Student: The target is a putative glutamate formimidoyltransferase/formimidoyltetrahydrofolate cyclodeaminase from fabids: MDYNTACKDKKKKTIDQSMLLCCKLFISESRNLAVLDAIERAARLDPESVIVNKFEDRAYNRVRYTIVSYVLHDSTGSAIYSPLHQTVLAMAEAAFGAINLEQHSGAHPRLGVVDDIVFHPLARASLDEAAWLAKAVAVDIGNKFQGCSSISICCSTPYRQGS

The starting minibinder is: MDLNDDLDDLPSPDDSFETVRAHQIPVVARLLAALGVDEDEIEETAARIVDIIFSYPDGPAGPPIEDIFPEWRAFRRGPDGKPLEPLN

Modelled complex:
Amino acid sequence: MDYNTACKDKKKKTIDQSMLLCCKLFISESRNLAVLDAIERAARLDPESVIVNKFEDRAYNRVRYTIVSYVLHDSTGSAIYSPLHQTVLAMAEAAFGAINLEQHSGAHPRLGVVDDIVFHPLARASLDEAAWLAKAVAVDIGNKFQGCSSISICCSTPYRQGS
Amino acid sequence: MDLNDDLDDLPSPDDSFETVRAHQIPVVARLLAALGVDEDEIEETAARIVDIIFSYPDGPAGPPIEDIFPEWRAFRRGPDGKPLEPLN
Repeated sequence: MDYNTACKDKKKKTIDQSMLLCCKLFISESRNLAVLDAIERAARLDPESVIVNKFEDRAYNRVRYTIVSYVLHDSTGSAIYSPLHQTVLAMAEAAFGAINLEQHSGAHPRLGVVDDIVFHPLARASLDEAAWLAKAVAVDIGNKFQGCSSISICCSTPYRQGS
Repeated sequence: MDLNDDLDDLPSPDDSFETVRAHQIPVVARLLAALGVDEDEIEETAARIVDIIFSYPDGPAGPPIEDIFPEWRAFRRGPDGKPLEPLN
């Protein structure tokens, strides 16, 4: 095996590990565009994480972001890194730094600024990778946001329907 | 009127599946291109990934993390920074 062939094989292994994870992040603000812009700028700090979707739920003054990135594994198959980890933390931190709860017009301001953080796998990834990422995020949320007790973090499973 | 993608693409729970899907595919395709997926496969692969996203509910629908990692309660914190009681 020559040197150039070995280099090409390394690049192909990285490409073939296109294991993707998804995060659905729920923010209790849909009207303060400066707050939402700060959150979205935080997401763009890492170009390897992408906001795929943004849904406004006007009845509850909420926005849901859908964010996707990859996960890397070591040679034993253990997950070791995803850009999604820091992207979700940065978005949560921006949300806390920017949201004014007095401007939240819901009848019952209840859970602070970040409501739910939901992880699930995409192509080739499994619940194990989603759970690994959810744990890593939960630890850092607990350490960074000691004044916030209301964030719900979970792993989602798919709907199974006949169609 | 010259519409940019940003102004009229605010999604809602009531948006049609096709509208949301059409918005998401190019965004996922950009990530796949950055990961080095073959150009011939990008659009089809992006569409498959978007369809997988829609196979999950828009909120919690599976076991909470506590059922997967029973130690999770040690990482949850109250406003005073101390661990919360177990959920079970």

All structures and outcomes here are computed, not measured.

Do V20Q, Y56M and G62D weaken or strengthen association? Only Tyr56 has steady contacts, with target Lys24, His120, Pro121 and Ser156 to Pro158.

Tutor: They greatly weaken predicted association. Met56 keeps target His120 and Pro158, but the binder shifts, losing backbone hydrogen bonds to Lys24 and Tyr159. The other edits make no lasting contact, so the missing aromatic ring is the likeliest cause.

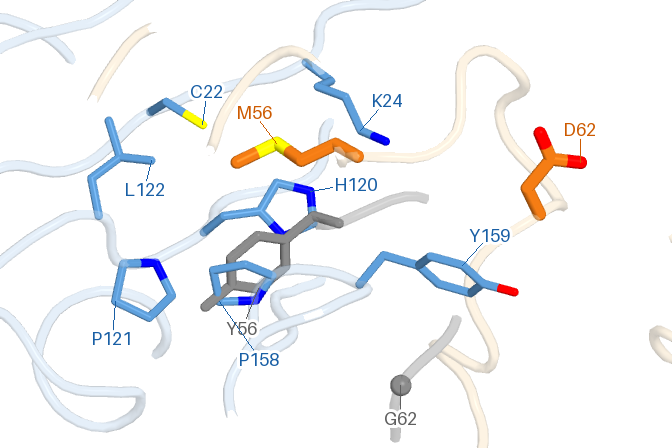
Y56M and G62D with target Lys24, His120 and Pro158; old side chains are gray, new ones orange and target residues blue. In every panel, a dashed line is a polar contact in that particular model; the description keeps to bonds found in a majority of the models.

Student: How would you characterise D2N and L7I, at loop positions without steady target contact?

Tutor: Predicted binding is essentially unchanged, so the parent stays. Asn2 grazes target Arg44, and Ile7 meets Glu40 and Ile51. Binder Asp8 nears that glutamate, where repulsion may offset any gain.

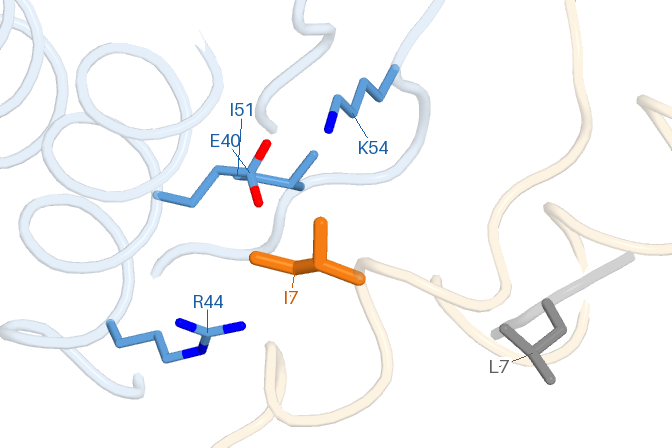
L7I with target Glu40 and Ile51.

Student: With L35E, I52A and A61P, would the binder hold more firmly? Leu35 rests on target Tyr70, Ile52 on Leu122, and Ala61 is free.

Tutor: No, far less firmly in the prediction, which finds no reliable pose. Charging one hydrophobic contact and shrinking another could both contribute.

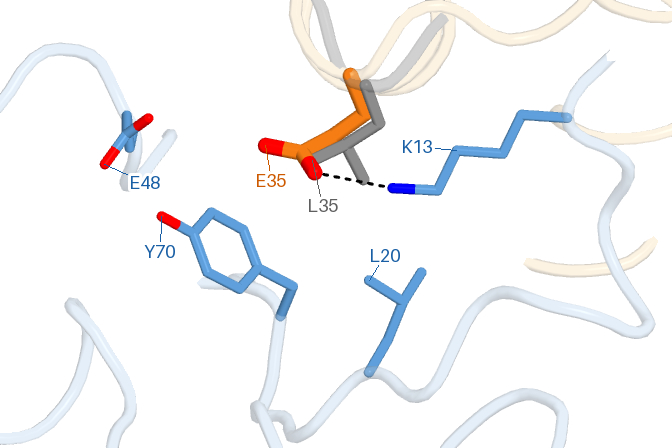
L35E with target Leu20 and Tyr70.

Student: Is binding lost with L10M, V27T and I52N? Leu10 touches target Lys54, Val27 skims Val50 to Val52, and Ile52 meets Leu122.

Tutor: No, predicted binding improves, and this variant becomes the parent. Met10 adds target Ile51 and Val52, Thr27 stays peripheral, and Asn52 keeps Leu122 while hydrogen-bonding to the Ala123 backbone. The pose shifts, engaging binder Leu3 and Asn4. Broader packing and new hydrogen bonds probably help, though no edit is isolated.

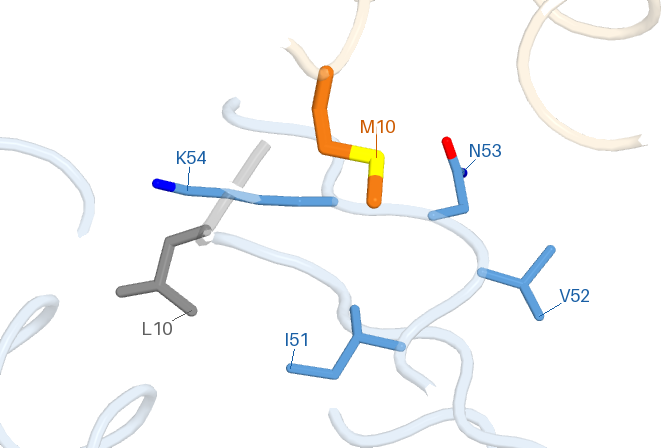
L10M with target Ile51, Val52 and Lys54.

Student: Is binding lower or higher after Q24L, D38V and L84Y? Gln24 lies against target Val52 and hydrogen-bonds to Asn53; Asp38 brushes target Lys8 and Lys12, and Leu84 brushes Tyr159 and Gln161.

Tutor: Predicted binding is much lower, with no dependable placement. Leucine cannot make glutamine's hydrogen bond, which is one plausible cause.

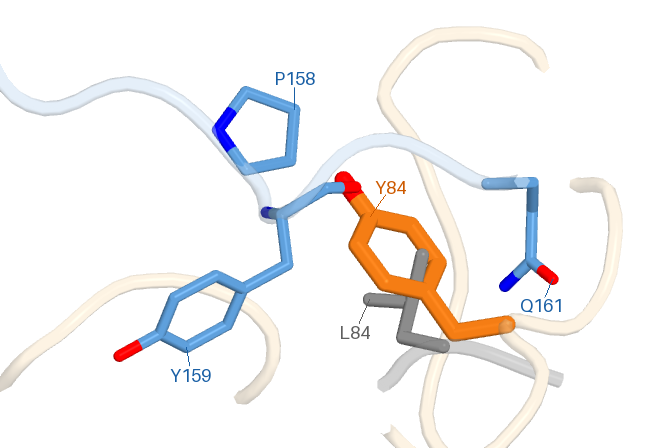
L84Y, overlaid on the parent's pose, with target Tyr159 and Gln161.

Student: Is binding diminished with N52W and R76K? Asn52 contacts target Leu122 and Ala123, while Arg76 grazes Tyr159.

Tutor: Yes, predicted binding is greatly diminished, and the pose is uncertain. Tryptophan may be too bulky for asparagine's place, though R76K could contribute.

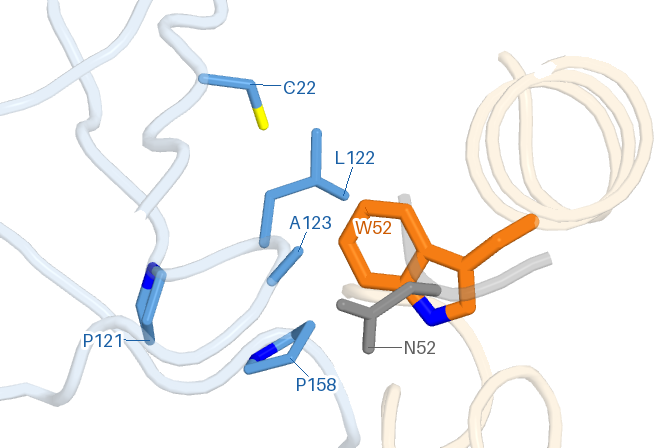
N52W with target Leu122 and Ala123.

Student: Do N4D and L87F weaken or strengthen association? Asn4 hydrogen-bonds to target Arg44, Ser49 and Ile51; Leu87 has no steady partner.

Tutor: They weaken it in the prediction. Neither new residue engages, and binder Leu3 leaves target Glu48 and Val50 as the pose moves. Aspartate lacks the amide hydrogens that probably anchor this loop to the target backbone.

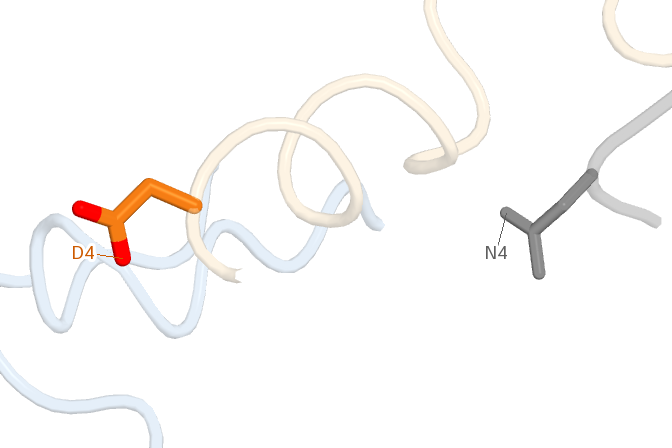
N4D, with no target residue near enough to draw.

Student: How do A34R and L87F fare? Neither old residue steadily touches the target.

Tutor: Modelled binding improves, and both edits carry forward. Arg34 hydrogen-bonds to the backbone of target Pro47, Phe87 grazes Tyr159, and binder Tyr56 gains a bond to the Pro121 backbone. Arginine's reach may explain the gain, but it is not tested alone.

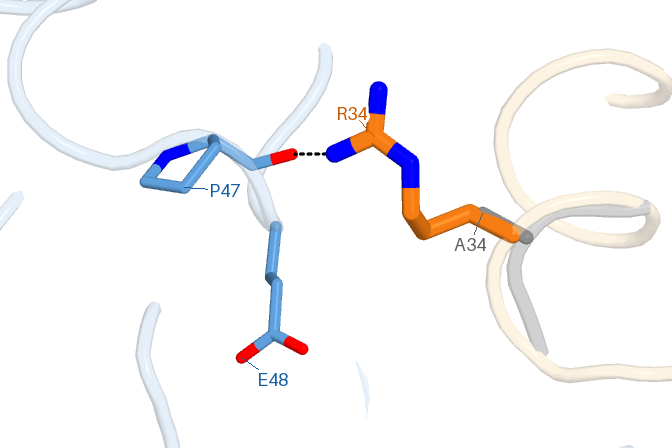
A34R with target Pro47 and Glu48.

Student: Would F54L and G62A give a firmer hold? Phe54 lightly touches target Tyr159, and Gly62 skims Asp57 and Arg62.

Tutor: No, the predicted hold is far weaker. Leu54 loses contact, Ala62 moves toward target Cys155 and Ser156, and binder Ile53 and Tyr56 lose their bonds to Lys24. The old residues may support the binder's shape, since their faint contacts explain little.

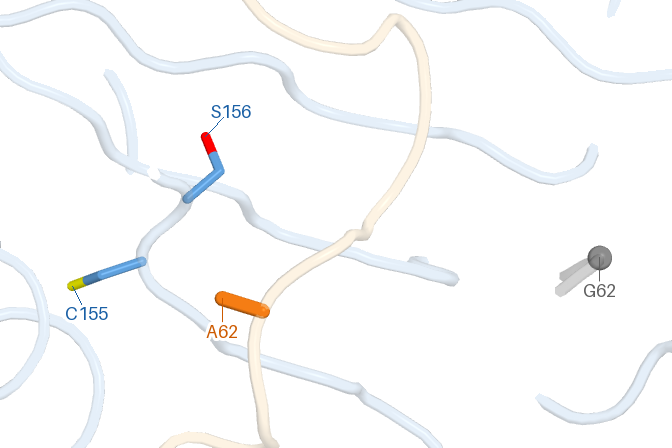
G62A with target Cys155 and Ser156.

Student: Is binding lost with L7I and N88Q? Leu7 sits against target Glu40 and Ile51; Asn88 is unengaged.

Tutor: No, predicted binding is preserved, and the parent stays. Ile7 keeps both partners and Gln88 remains free, suggesting that position 7 accepts either branched side chain.

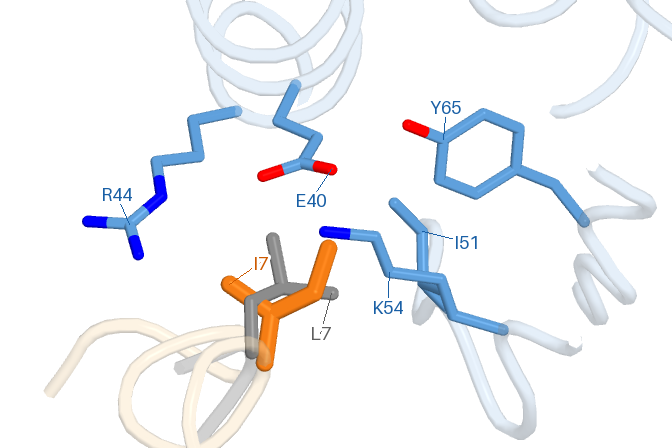
L7I with target Glu40, Arg44 and Ile51.

Student: Is binding lower or higher after D2N, P64L and I68S? Asp2 forms a salt bridge with target Arg44, Pro64 is free, and Ile68 grazes target Arg64.

Tutor: Lower, by prediction. Asn2 touches target Arg44 without the charge pairing, Leu64 meets Arg62, and Ser68 skims Asp57 and Tyr60. Losing the bridge may matter: the earlier, neutral variant containing D2N had none to lose.

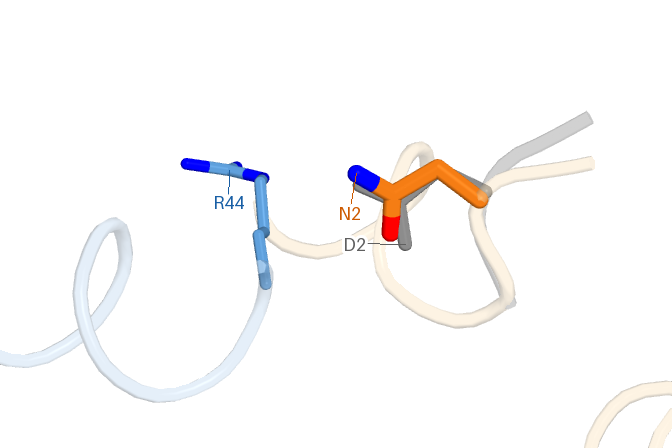
D2N with target Arg44.

Student: Is binding diminished with Y56M and P60W? Tyr56 nestles among target His120, Pro121 and Ser156 to Pro158, while Pro60 meets Asp116.

Tutor: Yes, computed binding falls sharply. Met56 keeps only target His120 and Pro158, and Trp60 meets Ser156 in a shifted pose. Both Y56M variants suggest that methionine cannot replace tyrosine's broad ring and hydroxyl, although neither isolates the edit.

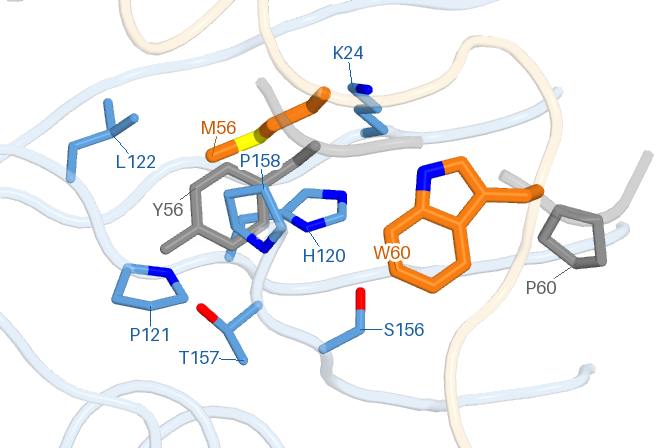
Y56M and P60W with target His120, Ser156 and Pro158.

Student: Do Q24H and E66K weaken or strengthen association? Gln24 contacts target Val52 and Asn53; Glu66 brushes Tyr159.

Tutor: They greatly weaken predicted association, leaving no trustworthy pose. Histidine may miss glutamine's hydrogen-bond geometry, but the charge reversal could also be responsible.

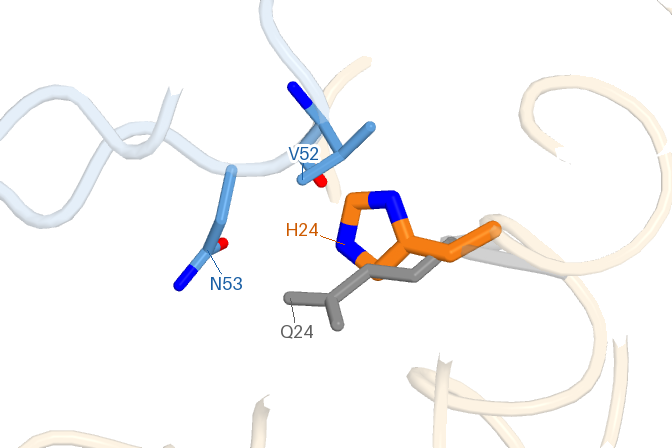
Q24H with target Val52 and Asn53.

Student: How would you characterise P13D, N52I and R76L? Pro13 rests on target Phe55, Asn52 on Leu122 and Ala123, and Arg76 on Tyr159.

Tutor: Predicted binding is impaired. Asp13 keeps target Phe55, though binder Val20 and Phe69 leave it, and Leu76 disengages. Ile52 retains target Leu122 without the Ala123 hydrogen bond, consistent with a preference for asparagine.

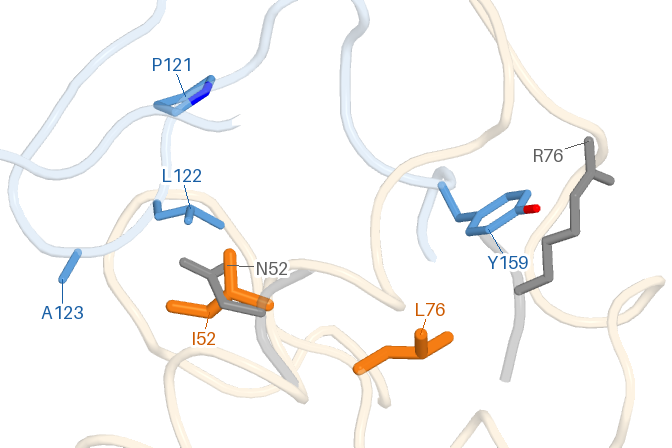
N52I and R76L with target Leu122, Ala123 and Tyr159.

Student: Would the binder hold more firmly with L3M and G36E? Leu3 lies against target Glu48 and Val50; Gly36 grazes Gln17.

Tutor: No, less firmly, as modelled. Met3 disengages, Glu36 brushes target Lys11, and binder Asp2 and Asn4 lose bonds to Arg44. Leucine may help seat this terminal loop.

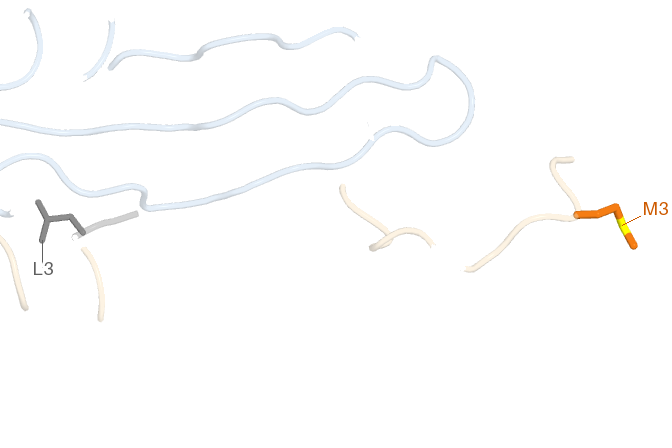
L3M, with no target residue within drawing range.

Student: Is binding lost with D58V, W72I and D80T? Asp58 forms a salt bridge with target Arg64, Trp72 meets Tyr159, and Asp80 is free.

Tutor: No, it is predicted to be preserved, and the parent stays. Val58 lies against target Arg64, perhaps compensating for the bridge, while Ile72 and Thr80 are unengaged. Binder Ile53 and Tyr56 also lose their bonds to target Lys24, so the contacts do not readily explain this tolerance.

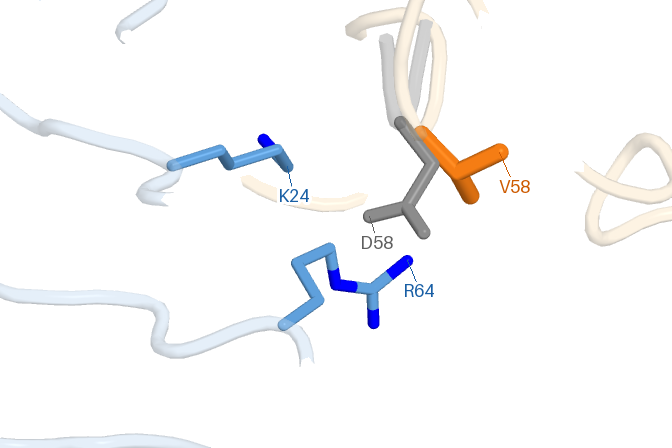
D58V with target Lys24 and Arg64.

Student: Is binding lower or higher after L7M and G36E? Leu7 contacts target Glu40 and Ile51; Gly36 skims Gln17.

Tutor: Predicted binding is lower. Met7 keeps both partners and Glu36 has none, yet binder Asp2 loses its salt bridge and Leu3 its packing. Both G36E variants loosen this loop, which casts suspicion on that edit without revealing a mechanism.

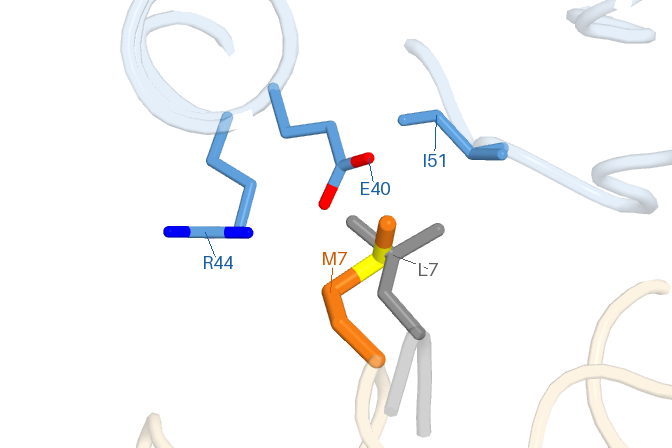
L7M with target Glu40, Arg44 and Ile51.

Student: Which design is best overall?

Tutor: The predictions favor the one carrying L10M, V27T, A34R, I52N and L87F, whose interface is confidently modelled: MDLNDDLDDMPSPDDSFETVRAHQIPTVARLLARLGVDEDEIEETAARIVDNIFSYPDGPAGPPIEDIFPEWRAFRRGPDGKPLEPFN

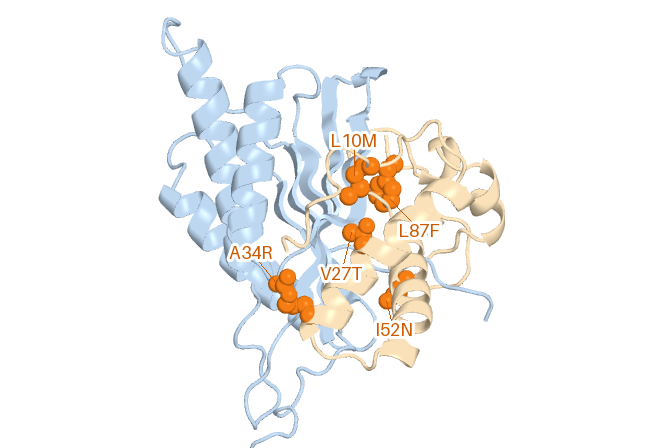
The final complex, with the target pale blue, the binder pale orange and changed side chains as orange spheres.

Student: What does this target want from a binder?

Tutor: The predictions favor hydrophobic side chains along the target's strands: binder Leu3, Met10, Val28 and Leu31 over Val50 to Val52, leucine or isoleucine at position 7, Leu35 on Tyr70, and Ile53 on Leu122. They also favor aromatic Tyr56 against target His120 and Pro158.

Around that packing, they prefer well-placed polar groups: binder Asn4, Arg34 and Asn52 bonding to the target backbone, Gln24 to Asn53, and Asp2 pairing with Arg44. The contacts of binder Asp58 and Trp72 appear more dispensable.

They disfavor replacing those binder amides or Tyr56, putting glutamate at 35 or 36, and changing Phe54 and Gly62 together. Because every variant combines edits, each single-position preference remains an inference.